Designing a minibinder against the exodeoxyribonuclease 7 large subunit

Target sequence, from the Tetrasphaera japonica protein: MLADPTAYLRSQRESIAALRRSGHRSAATLAARERTRVEHLAAQLRLLSPQSTLDRGYAIVSQVDGTVVRDPAELEVDEVLRVLVAQGDFGVRTLGMPDDGSAVSPV

Starting minibinder: MPRSEEELERLAERILAEARELAEEIPGVPEGARPYLVNIDPEDGTIYLIIPYEVYKKLQERYPEFEAAMMLEDENGQPYAFLRFRAS

The site has two exposed stretches of target backbone. Binder L37 hydrogen-bonds to target G57 and A59, while binder M71 and E73 pair with target R93, L95 and G96. Between them, binder M70, L72 and F82 cover a largely nonpolar patch including target V69, P72, L75 and V92, with target D71 at its edge.

All structures and binding effects here are computational predictions that experiments would have to confirm. Each mutant carries substitutions in the binder and is compared with the reference, the best design so far.

What do Y48->F and A69->Q do to the starting design? They are expected to make little difference. F48 still touches target D71 and P72 but lacks the hydroxyl that hydrogen-bonded to D71, and Q69 meets target P72 as alanine did. That hydrogen bond appears dispensable.

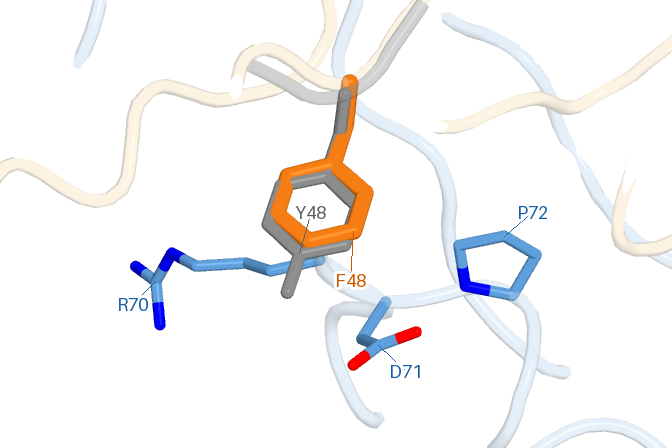
Y48->F beside target R70, D71 and P72, with the old side chain gray, the new one orange and target residues blue. In every panel, a dashed line is a polar contact in that particular model; the text counts only contacts that most of the models share.

How does a mutant with E65->G and M70->Q fare? Predicted binding stays about level. Binder position 65 has no lasting target contact either way. Q70 keeps methionine's contacts with target L75, T94 and G96, reaches P72, and hydrogen-bonds to the L75 and G96 backbone. Those bonds may only repay the cost of burying an amide.

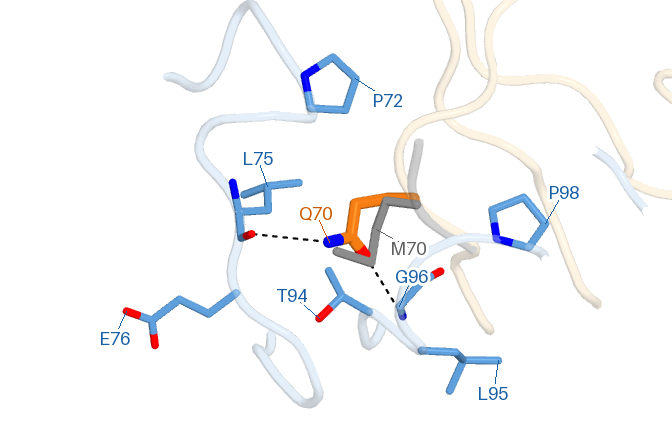
M70->Q among target P72, L75, T94 and G96.

What if M70->Q comes with A68->I? No real change is expected. Q70 hydrogen-bonds to the backbone of target G96, and the larger I68 finds only target P98, which alanine already touched.

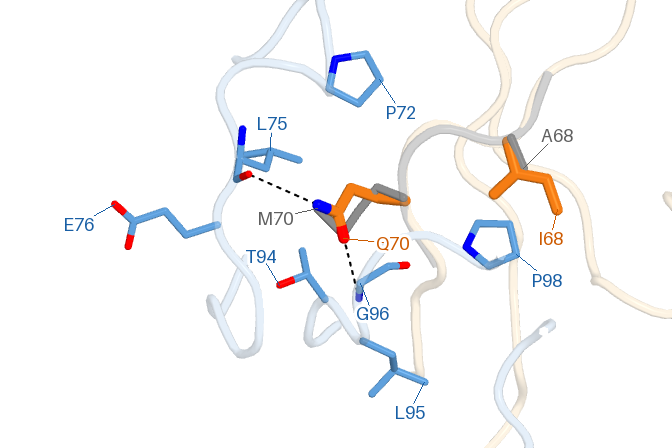
M70->Q and A68->I near target L75, G96 and P98.

And with A68->V beside M70->Q? This pair is also expected to be neutral. V68 rests against target P98, and Q70 bonds to the target L75 and G96 backbone. Binder E13 and L16 gain contacts with target Y58, to no evident benefit.

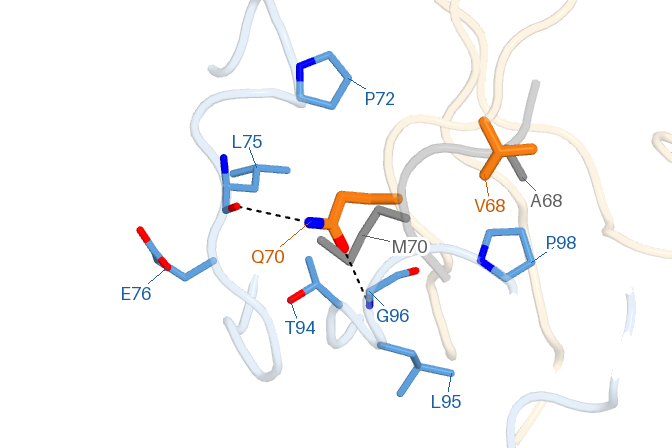
M70->Q and A68->V near target L75, G96 and P98.

Do R34->E and V38->I alter binding? The prediction hardly moves. On the binder's first strand, I38 adds target A59 to valine's contact with V61. E34 gives up a marginal contact with target Q87, and binder E13 loses its salt bridge to target R56, so gains and losses may cancel.

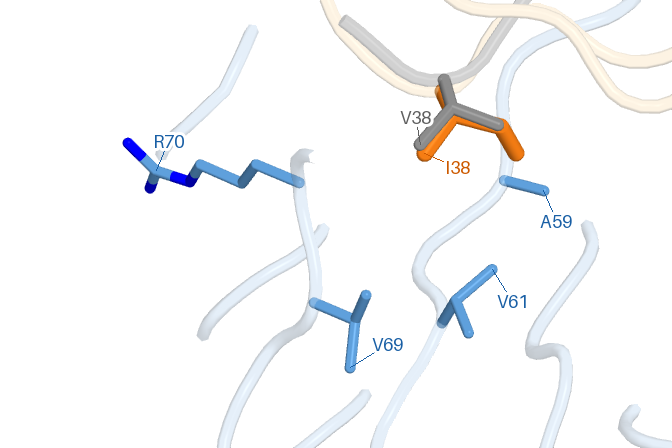
V38->I next to target A59 and V61.

What follows from E6->I and F82->L? They are expected neither to help nor to hurt. Binder residue 6 stays off the interface. The smaller L82 keeps target P72 but loses V69 and L75. New contacts elsewhere, including binder I50 against target V83, may compensate.

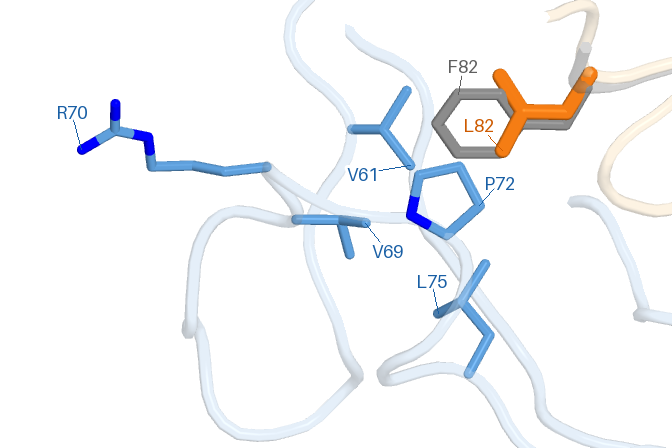
F82->L facing target V69, P72 and L75.

How do N39->Q and M71->S compare with the reference? Expected binding is much the same. Q39 lies against target R70 as asparagine did. S71 loses target P98 but retains the backbone hydrogen bonds to L95 and G96, which need no long side chain.

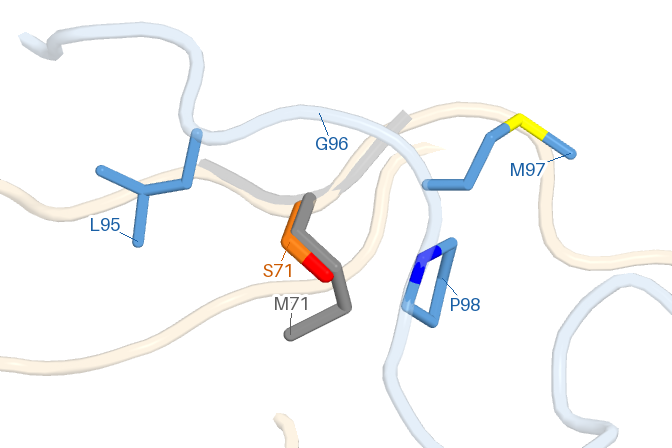
M71->S alongside target L95, G96 and P98.

What happens with Y48->R and Q60->R? The pair is expected to help, and this mutant becomes the reference. On the binder's second strand, R48 trades tyrosine's hydrogen bond with target D71 and contact with P72 for a salt bridge to D71. R60, in the second helix, grazes target D99, where glutamine made no lasting contact. Binder N39 also gains a hydrogen bond to the target R70 backbone. Positive charge plausibly suits these aspartates, though the credit cannot be divided.

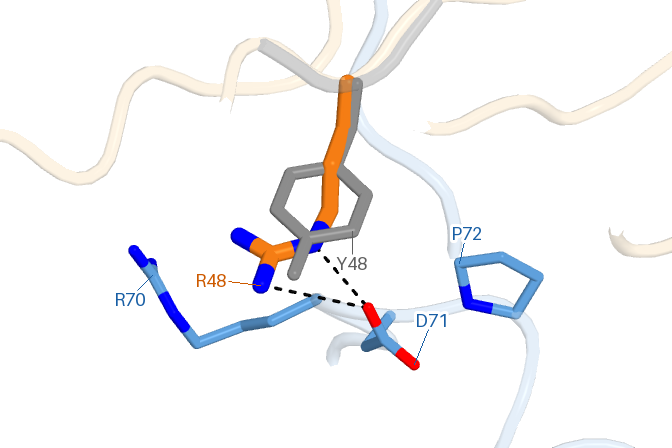
Y48->R beside target R70, D71 and P72.

What is the effect of adding L16->F and L37->N? They are expected to hurt. F16, in the binder's first helix, presses against target G57, whereas leucine only brushed R56. N37 preserves leucine's backbone bonds and contact with target Y58. Further away, binder A68 and A69 lose target P98 and P72, perhaps because the binder shifts.

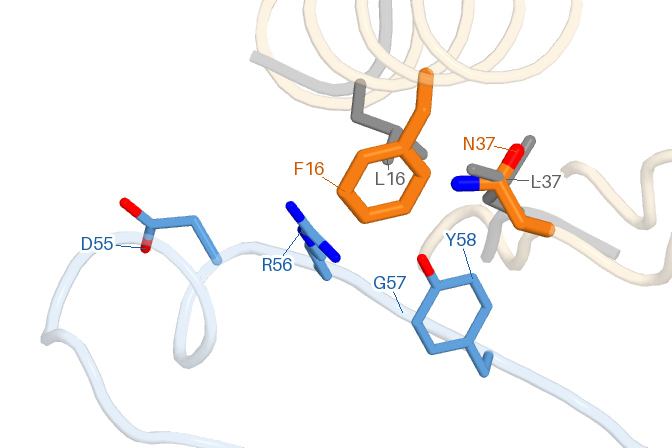
L37->N and L16->F near target R56, G57 and Y58.

How about L37->A with R48->L? This mutant, too, is expected to hurt binding. A37 keeps its backbone bonds and still touches target Y58. L48 leaves target D71 for P72, and binder N39 loses its hydrogen bond to target R70. The missing salt bridge is a plausible cause, although the smaller residue 37 may contribute.

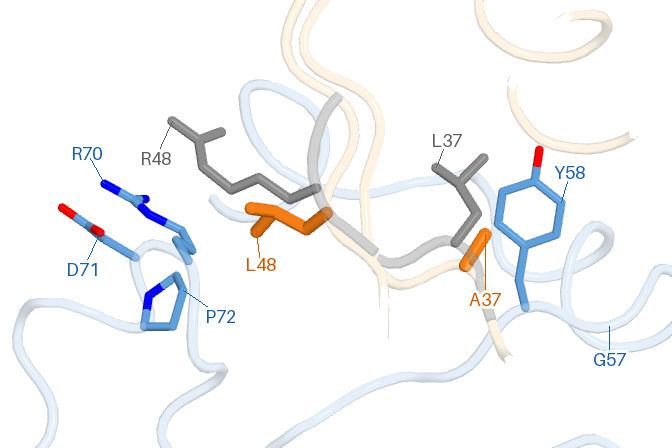
L37->A and R48->L with target Y58, D71 and P72.

Do P35->E and A68->L matter? Very little, by prediction. E35 skims target G57 as proline did, and L68 touches only target P98. As with isoleucine and valine, extra bulk at binder position 68 finds no new partner.

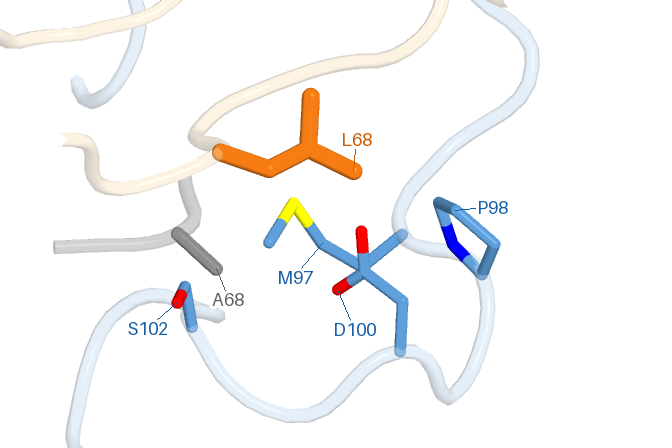
A68->L next to target P98.

What comes of G45->Q and A69->Q? Together they are expected to help, and both enter the reference. Binder residue 45 has no lasting target contact before or after, and Q69 touches target P72 as alanine did. Binder L16 gains target G57, while binder R84 loses its salt bridge to target D71. These contacts do not explain the gain, and A69->Q was earlier part of a neutral pair.

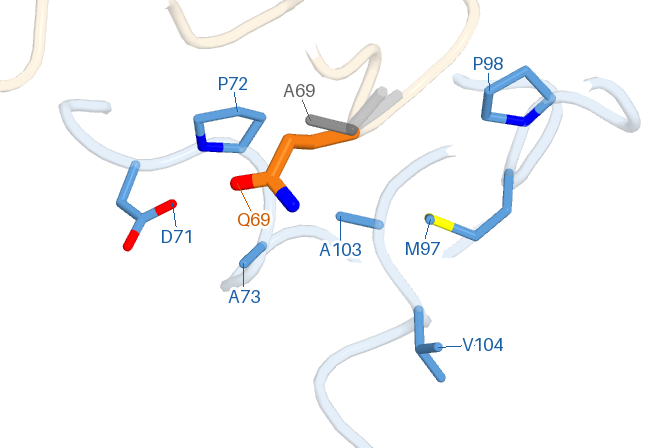
A69->Q near target D71, P72 and A73.

Where do R48->L and M70->G leave the design? They are expected to hurt severely. L48 again forfeits the salt bridge to target D71, and a bridge that the reference makes between binder R60 and target D100 also goes. G70 has no side chain to cover target L75 and T94. The drop exceeds that of the earlier L48 mutant, suggesting that emptying this space is costly, though glycine may also destabilize the strand.

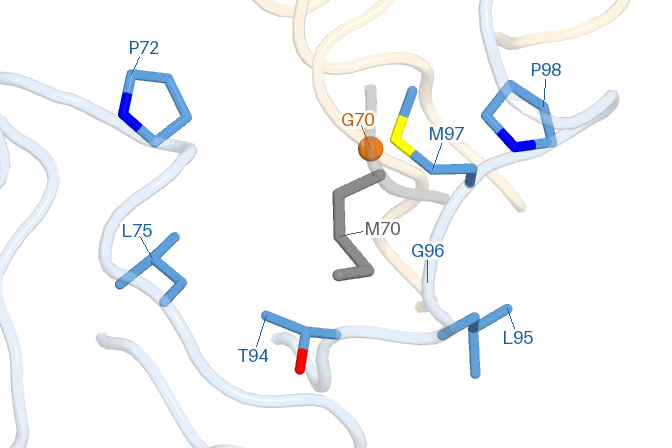
M70->G opposite target L75, T94 and G96.

What about M70->Q with Y80->W? The expected effect is negligible. Q70 fills methionine's place and bonds to the target L75 and G96 backbone. On the binder's fourth strand, W80 reaches target F90, which tyrosine did not, but the aromatic contact brings no apparent advantage.

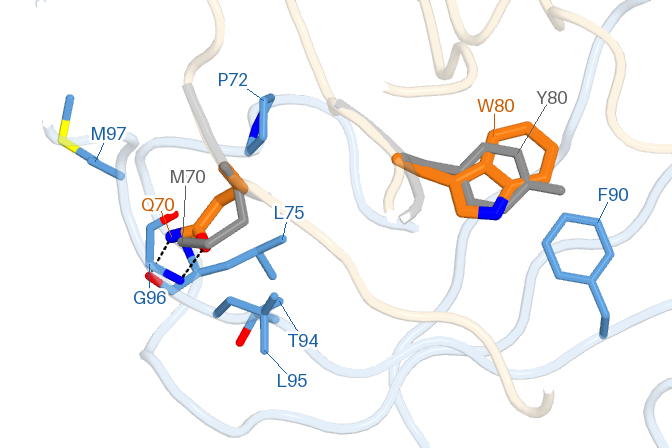
M70->Q and Y80->W with target L75, F90 and G96.

How does M70->Q fare alongside R48->F? This combination is expected to hurt. Q70 makes the same contacts as in the previous mutant. F48 lies against target R70, D71 and P72 but cannot form a salt bridge. Since Q70 has repeatedly been tolerated, losing arginine is the likelier cause.

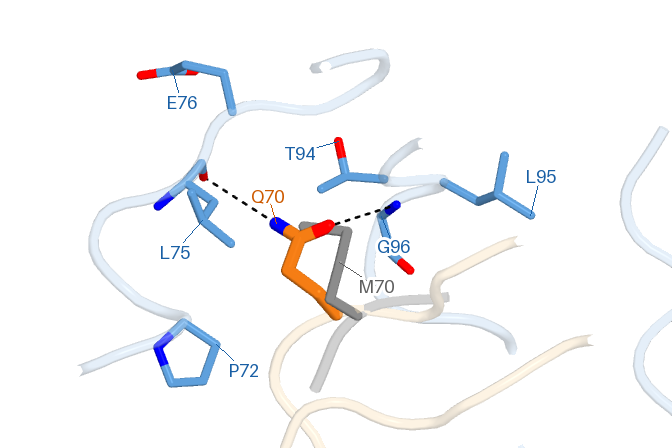
M70->Q among target P72, L75, T94 and G96.

And if R48->F is paired with Y80->W? Predicted binding again weakens. W80 meets target F90 as it did in a neutral mutant, while F48 touches target D71 without pairing charges. Every replacement of binder R48 has also removed the hydrogen bond from binder N39 to target R70, so arginine may support both interactions.

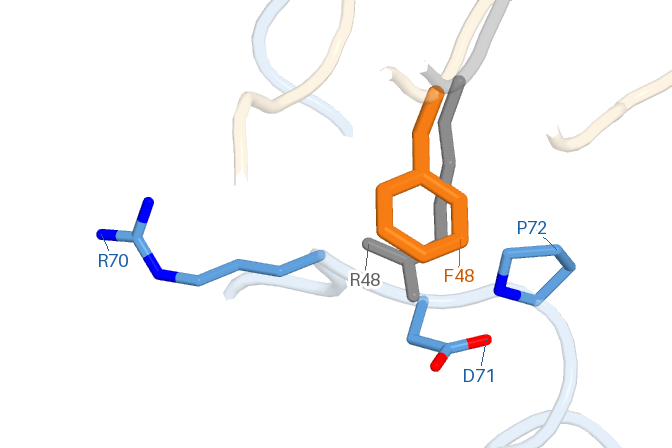
R48->F beside target R70, D71 and P72.

What results from M70->Q and S88->Q? No appreciable shift is expected. Q70 again covers target L75 and T94 and bonds to the target backbone. Residue 88, at the binder's C-terminus, makes no lasting target contact as serine or glutamine.

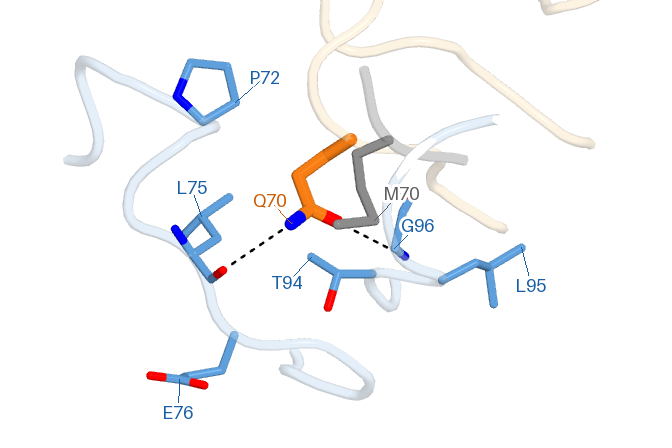
M70->Q near target L75, T94 and G96.

What do L37->N and E73->K do? They are expected to leave binding roughly unchanged. N37 retains leucine's contacts. K73 loses the salt bridge to target R93 but keeps the backbone bond to it, so this charge pair seems dispensable. Tolerance of N37 here points toward L16->F in the earlier loss, although the reference has since changed.

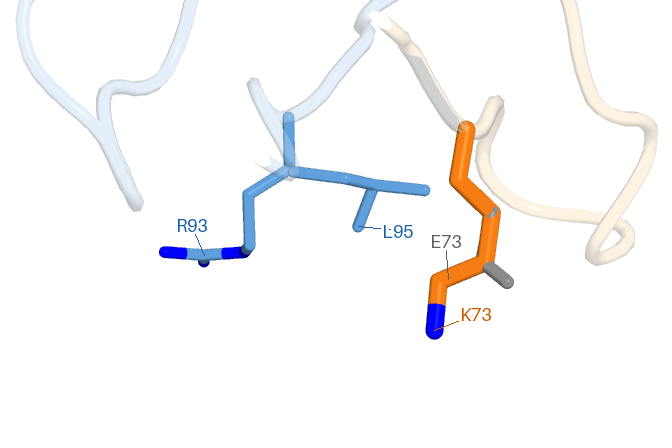
E73->K beside target R93 and L95.

The best design overall carries G45->Q, Y48->R, Q60->R and A69->Q. It is predicted to bind better than the start, with a confidently modelled interface.

Its sequence is: MPRSEEELERLAERILAEARELAEEIPGVPEGARPYLVNIDPEDQTIRLIIPYEVYKKLRERYPEFEAQMMLEDENGQPYAFLRFRAS

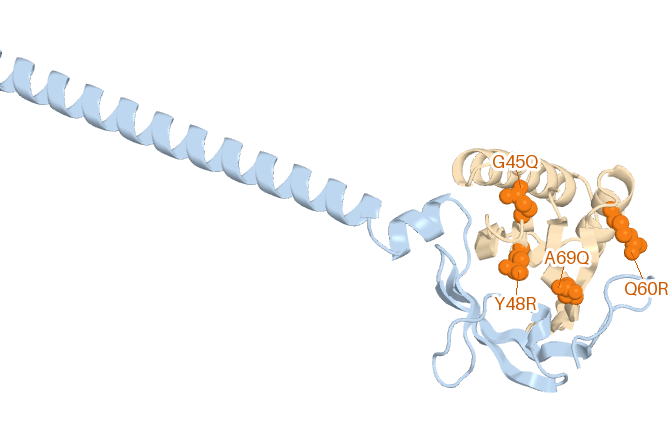
The final complex, with the target pale blue, the binder pale orange and side chains that differ from the start as orange spheres.

The predictions favor a binder that pairs its backbone with both target stretches, through binder positions 37, 71 and 73, whose side chains have some latitude. Between them, binder position 70 needs a side chain long enough to cover target L75 and T94, either methionine or glutamine, with nonpolar neighbors at 72 and 82. The clearest preference is arginine at binder 48, facing target D71. Arginine at 60, facing target D100, and glutamines at 45 and 69 belong to favored pairs, though their separate contributions are unknown.

The predictions argue against leucine or phenylalanine at binder 48, glycine at 70 and, more tentatively, phenylalanine at 16. Extra bulk at 68 or 80 offers no expected gain.